# Mutations in a minibinder against a Leptospira biflexa HEAT repeat protein

The target was a HEAT repeat domain-containing protein from Leptospira biflexa, possibly a single domain of it.

Target sequence: MKRIFIFLLIVTSIGIYSESLDPIKLEKITSFLTQIRHTNDVDWKNGLESIDPNPVPYLENVIASNTVRTYVKGNAIEALKALQSNEADTLLIKVFGDANGSKNLRKSAIRVYAEKNATVNESKTKAVFSTTLKEKEFLDFSTKQIDTAKSKKQFQKQGSQLGKTDMLLKKKTD

Starting minibinder sequence: SFTDKEIQKNISDGLLLLDDKPVDESKVTDVALSVVKRAEKDGLEDPVGDLVQDAVEKLIASEQ

A model of the two together, with the target as the first chain:
């Protein structure tokens, strides 16, 4: 009658190490997303990948969190633009495809997906939106974002010479 | 000091909070800009986004 049921303690330890996120890296990524300095794709990509070479699962956790502030989730969505993986695109689709999600976070994901993909493959981008979005408001918004992304790409081609000149002038005035 | 892109990003962050709420976007933009400019003057770098969100949430609450 004193056969000890030690088996219960062993079982709980095994379940902890399945592919869970590192809480230290999650905190570092969340803190990185609160900072003002990360407004371009190079800074987003370099900062996130210095913490973990595959930051997308961490960004998904941030976006899904019930306790993370809305602007931090917005930054997580923006950072997905800088990441060229299929996982980043899949996460964007998941965010804008969630009919229960925040309206403005869904719109942010639509904009970012269009910015990433509309000039690379416009017909696929339209197809993803038309098969994923159910609501007329979001479909109309997605059409606007495709057109905006095409105009922004054309503007960046013309403005890349101006931006290059501005960077050289900043170096000289340093 | 903050770049124009950093300032505009924080204004856009403030607008994320508006969602469907019956608050004028120009008021949200003005509040967000005021907070960012004050943080710049005071030399605050982090977490400026929290200050913007707090101020915009107060504006939204006062307009309801």
């Amino acid at each position: 009658m004193k056969r000890i049921f030690i088996f219960l303690l062993i079982v709980t330890s095994i379940g902890i190490y399945s592919e869970s996120l590192d809480p230290i890296k999650l905190e570092k990524i969340t803190s990185f997303l609160t900072q003002i300095r990360h407004t371009n794709d190079v800074d987003w990509k370099n900062g996130l990948e210095s913490i973990d070479p595959n930051p997308v699962p961490y960004l998904e956790n941030v976006i899904a969190s019930n306790t993370v502030r809305t602007y931090v989730k917005g930054n997580a969505i923006e950072a997905l633009k800088a990441l060229q993986s299929n996982e980043a695109d899949t996460l964007l689709i998941k965010v804008f495809g969630d009919a229960n999600g925040s309206k403005n976070l869904r719109k942010s994901a639509i904009r970012v997906y269009a910015e990433k993909n509309a000039t690379v493959n416009e017909s696929k981008t339209k197809a993803v939106f038309s098969t994923t979005l159910k609501e007329k408001e979001f479909l109309d918004f997605s059409t606007k974002q495709i057109d905006t992304a095409k105009s922004k790409k054309q503007f960046q081609k013309q403005g890349s010479q101006l931006g290059k000149t501005d960077m050289l002038l900043k170096k000289k005035t340093d | 000091s903050f770049t124009d892109k950093e300032i505009q990003k924080n204004i856009s962050d403030g607008l994320l909070l508006l969602d469907d709420k019956p608050v004028d976007e120009s008021k949200v933009t003005d509040v967000a800009l005021s907070v960012v400019k004050r943080a710049e003057k005071d030399g605050l770098e982090d977490p400026v986004g929290d200050l913007v969100q707090d101020a915009v949430e107060k504006l939204i609450a006062s307009e309801q």

All structures and binding effects described here were computed rather than measured and, however plausible, remain predictions.

1. P47Q replaced a proline in the binder's third helix that only grazed target Y71. Predicted affinity after the mutation stood above that of the baseline, meaning the best design so far, here the starting one. Q47 made no lasting target contact, so the interface did not explain the gain, although removing a proline may have steadied the helix. P47Q was carried forward.

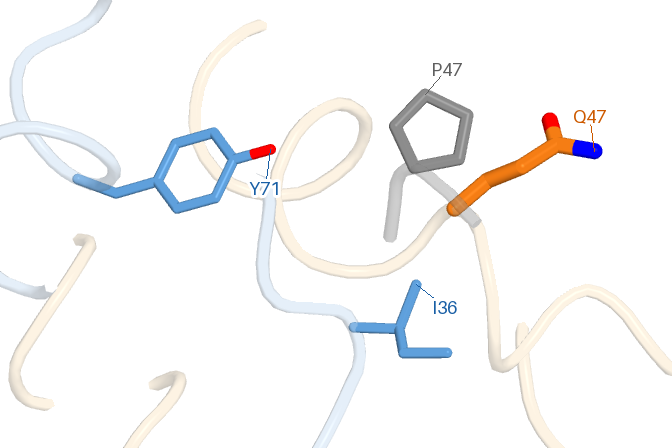
P47Q near target I36 and Y71, with the old side chain in gray, the new one in orange and target residues in blue. The close-ups each come from a single predicted structure, whose polar contacts are dashed; a bond that most other predictions lack is treated as absent in the text.

2. D19T altered the loop after the binder's first helix, where the aspartate hydrogen-bonded to target S102 and N104, including the N104 backbone. For this variant, predicted binding deteriorated sharply, and the baseline was kept. No reliable complex was obtained. Threonine lacks the carboxylate that probably supported these bonds.

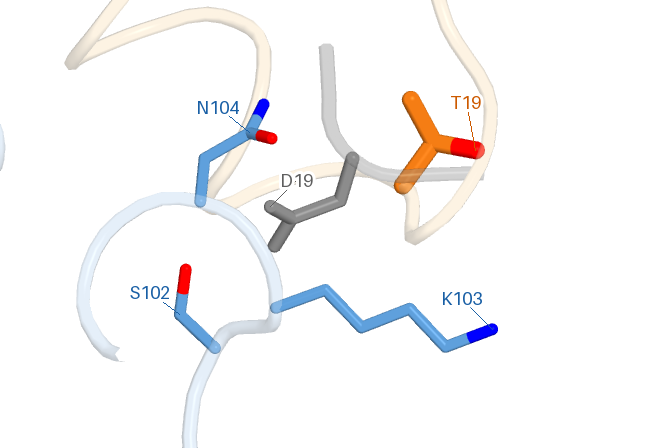
D19T laid onto the baseline pose, beside target S102, K103 and N104.

3. F2Q/V48Q changed the binder's N-terminal phenylalanine, which lay against target R37, and a third-helix valine that just reached the same arginine. With both in place, the target was predicted to be engaged far worse than by the baseline, and neither was retained. The binder could not be placed with confidence. Losing two hydrophobic side chains may have weakened the interface or the fold, but their effects were not separated here.

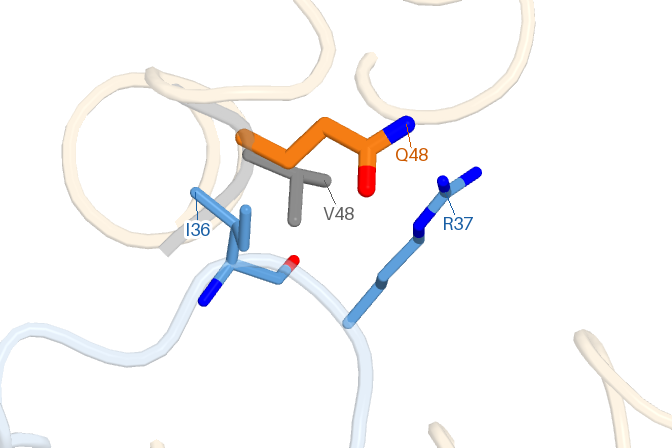
V48Q, one of the two mutations, laid onto the baseline pose near target I36 and R37.

4. D19Q returned to the binder aspartate that bonded to target S102 and N104. If tested, this variant would be expected to come out far behind the baseline, and it was dropped. Its position on the target was again uncertain. Glutamine can form hydrogen bonds but is longer and neutral; together with D19T, this suggested that the site needed aspartate's charge or geometry, beyond mere polarity.

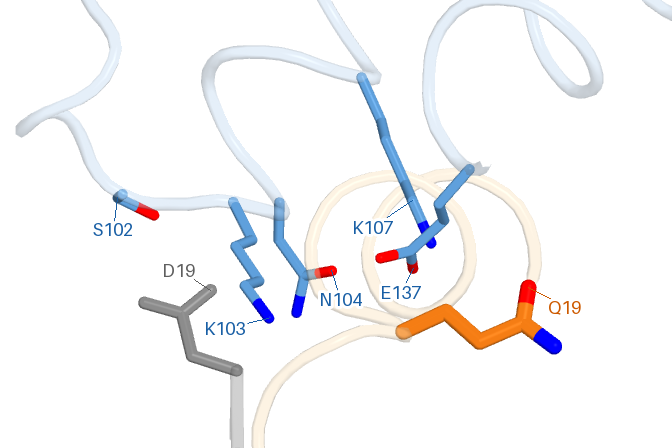
D19Q laid onto the baseline pose, with target S102, K103, N104, K107 and E137.

5. L18I changed a leucine at the end of the binder's first helix that had marginal contact with target N104. Computed affinity stood far below that of the baseline, which was retained. No dependable pose emerged, and so small an original contact did not account for the loss. Isoleucine branches close to the backbone and may have distorted the helix end just before D19.

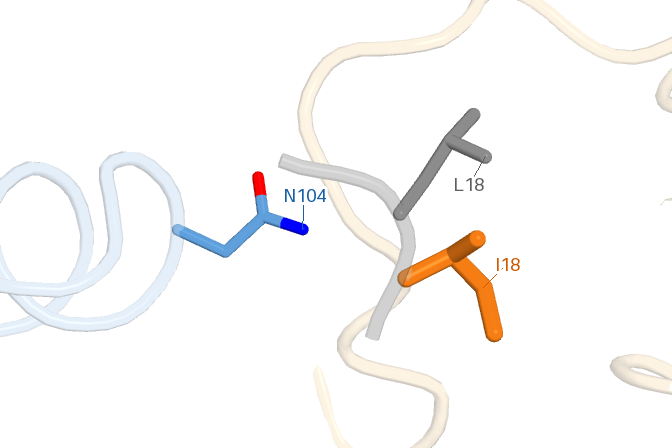
L18I near target N104.

6. L16I affected a first-helix leucine that rested against target N104 and L105 and hydrogen-bonded to N104 through its backbone. Modelled binding deteriorated greatly, and the variant was discarded. Its binding mode was unresolved. Because the two residues are equal in size and similarly hydrophobic, leucine's particular shape probably mattered.

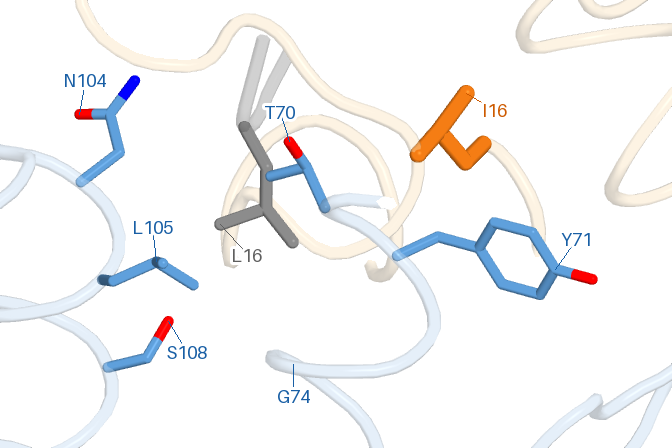
L16I laid onto the baseline pose among target T70, Y71, G74, N104, L105 and S108.

7. N10I/D13N changed two first-helix residues: N10 had brushed target R37, and D13 had lain against target Y71. With the pair in place, the target was predicted to be engaged better than by the baseline. I10 settled against target I36, while N13 kept the Y71 contact and added a hydrogen bond to target N75. The hydrophobic pairing, the neutral amide or both could have helped, and neither was tried alone. Both joined P47Q in the baseline.

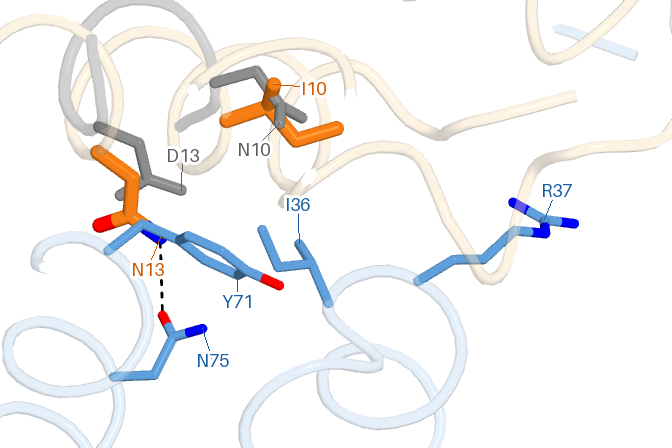
N10I/D13N with target I36, R37, Y71 and N75.

8. S1M replaced the binder's first residue, whose backbone hydrogen-bonded to target R37. In a test, this variant would be expected to come out about level with the baseline, so serine was kept. M1 only skimmed R37, and the bond from binder N13 to target N75 also disappeared. Neither hydrogen bond therefore appeared essential.

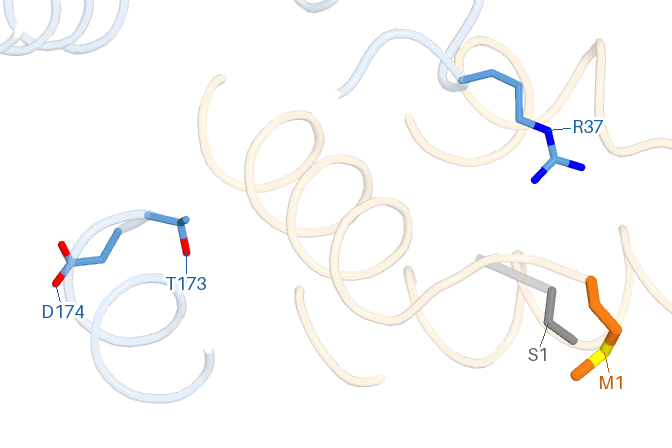
S1M with target R37, T173 and D174.

9. F2Q, now on its own, removed the binder's aromatic ring from beside target R37. Predicted affinity stood far below that of the baseline, and F2 was retained. The binder shifted, Q2 made only faint contact with target T39, and the S1 backbone lost its bond to R37. The ring probably anchored this end of the binder. F2Q could thus have sufficed for the loss in variant 3, leaving the effect of V48Q unknown.

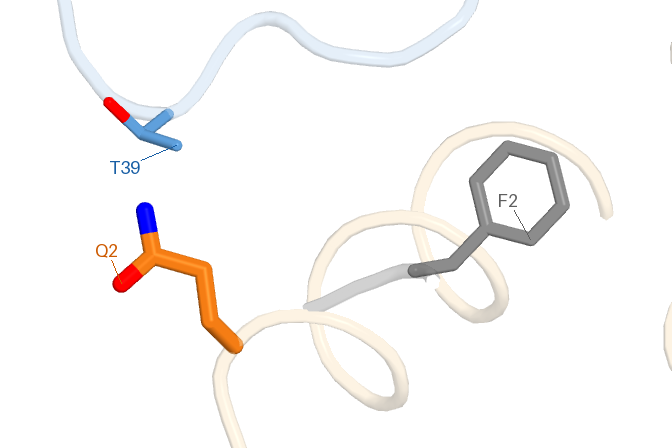
F2Q near target T39, with the baseline binder laid onto the variant's pose.

10. L17H replaced a first-helix leucine that sat against target T70. Computed binding deteriorated steeply, and the mutation was rejected. H17 still met T70, so the contacts offered no explanation. A flat, polar ring may have fitted the threonine's methyl group, or the binder's own core, less well than leucine.

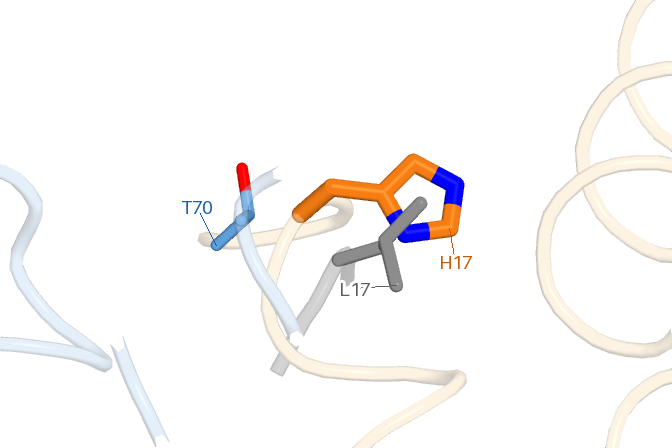
L17H beside target T70.

11. L18P revisited the binder leucine at the fringe of target N104. With proline in place, the target was predicted to be engaged far worse, and the baseline stood. P18 had no persistent target contact. The backbone bond from binder L15 to N104 was lost, as were the packing and salt bridge between binder D20 and target K103. As with L18I, a helix-unfriendly residue seemed to have disturbed the segment presenting the neighbouring contacts.

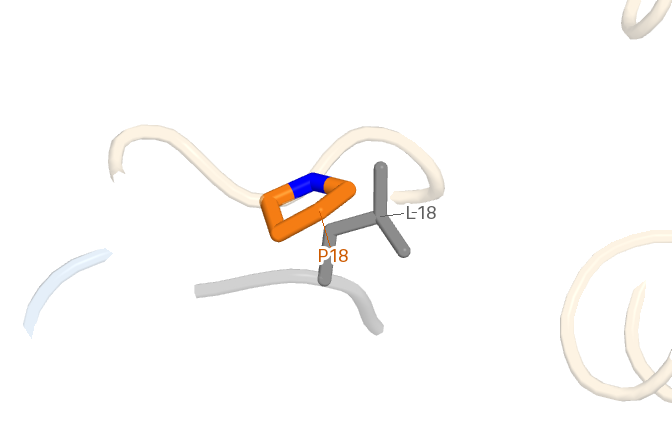
L18P, with no target residue close enough to be drawn.

12. T3Q/I10D changed a binder loop threonine with no regular target contact and the isoleucine adjoining target I36. If tested, the variant would be expected to fall far behind the baseline, and both mutations were dropped. No trustworthy complex was found. A charge facing hydrophobic I36 was a plausible cause, but a contribution from T3Q could not be excluded.

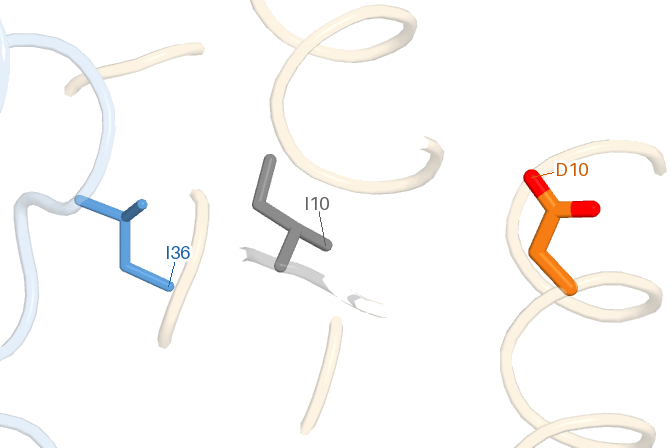
I10D, one of the two mutations, laid onto the baseline pose beside target I36.

13. Q53E altered a third-helix glutamine that lay against target R69 and Y71 and hydrogen-bonded to the Y71 backbone. Predicted affinity stood above that of the baseline. E53 preserved those contacts and added a salt bridge to R69, along with packing against target T70 and a hydrogen bond to its backbone. Glutamate probably helped by bringing a complementary charge in nearly the same shape. Q53E was carried forward.

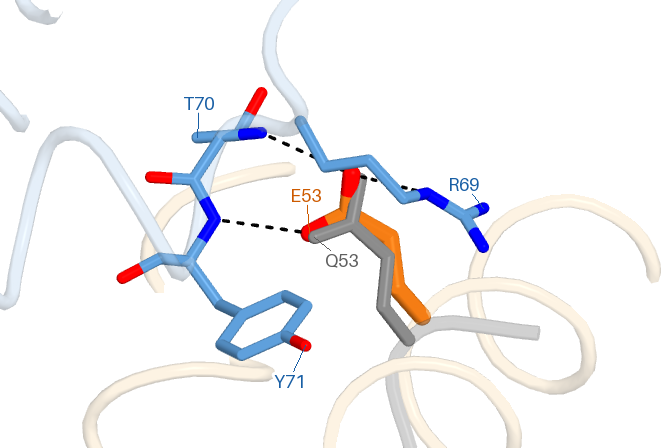
Q53E with target R69, T70 and Y71.

14. K5E reversed the charge of a first-helix residue in slight contact with target T39. Modelled binding persisted essentially unchanged, and the mutation was not adopted. E5 was equally peripheral, which probably explained the tolerance. A new bond from binder D19 to the backbone of target K103 brought no evident benefit.

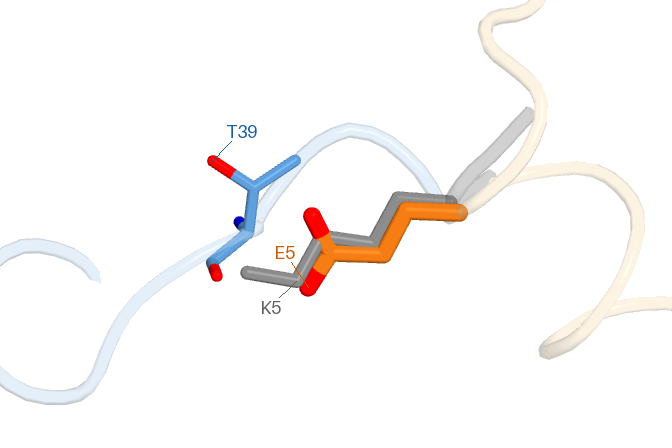
K5E near target T39.

15. L16A shortened the binder leucine, which in this baseline nestled against target T70, N104 and L105 and bonded to N104 through its backbone. With alanine in place, the target was predicted to be engaged far worse, and L16 was kept. A16 held the backbone bond but lost all the packing, and binder D50 lost its backbone bond to target R69. New hydrogen bonds from binder K9 to target N75 and from binder D19 to the target K103 backbone did not compensate. Taken with L16I, this suggested that the site required both leucine's bulk and its shape.

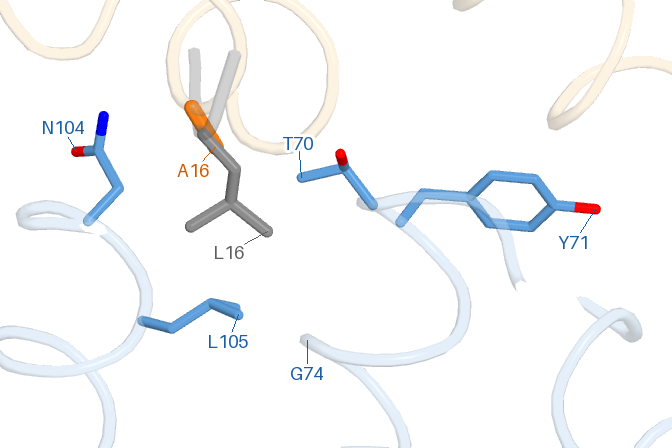
L16A among target T70, Y71, G74, N104 and L105.

16. S1D again replaced the binder serine whose backbone bonded to target R37. If tested, it would be expected to come out roughly level with the baseline, which was left unchanged. D1 hardly reached R37 and formed no salt bridge. As with S1M, the chain end seemed to contribute little.

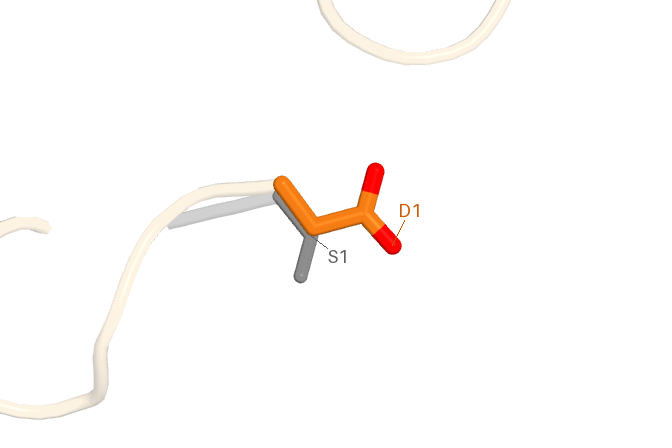
S1D, with no target residue near enough to be drawn.

The best design overall was variant 13, carrying N10I/D13N/P47Q/Q53E. It was predicted to bind far better than the starting design, with a confidently modelled interface.

Final minibinder sequence: SFTDKEIQKIISNGLLLLDDKPVDESKVTDVALSVVKRAEKDGLEDQVGDLVEDAVEKLIASEQ

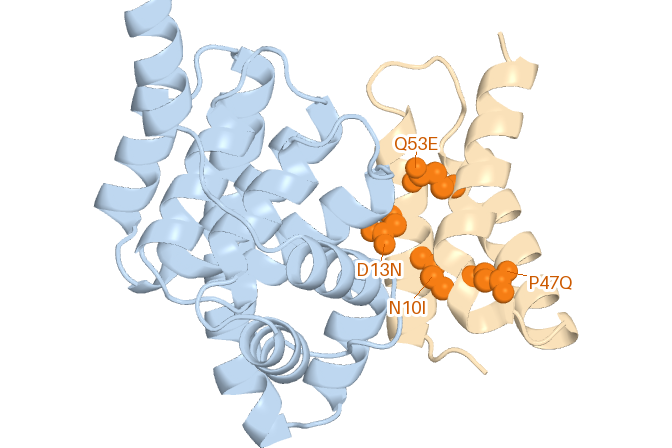
The final complex, with the target in pale blue, the binder in pale orange and side chains that differ from the start as orange spheres.

The predictions favored a binder that met three regions of this target. At target I36 and R37, they favored aromatic F2, in a design where hydrophobic I10 and V48 also lay against I36 and E6 paired with R37. Around target T70 and S102 to L105, they favored leucine at binder positions 16 and 17 and aspartate at 19, with L18 probably shaping the helix end and D20 pairing with K103. At target R69 and Y71, they favored glutamate at binder position 53, among the acidic D50, D54 and E57, with N13 also meeting Y71.

Glutamine was preferred to proline at binder position 47, while positions 1 and 5 tolerated the substitutions tried. The predictions argued against polar replacements for F2 or L17, a smaller or differently branched residue at 16, isoleucine or proline at 18, neutral substitutes for D19 and, less certainly, an acidic residue at 10.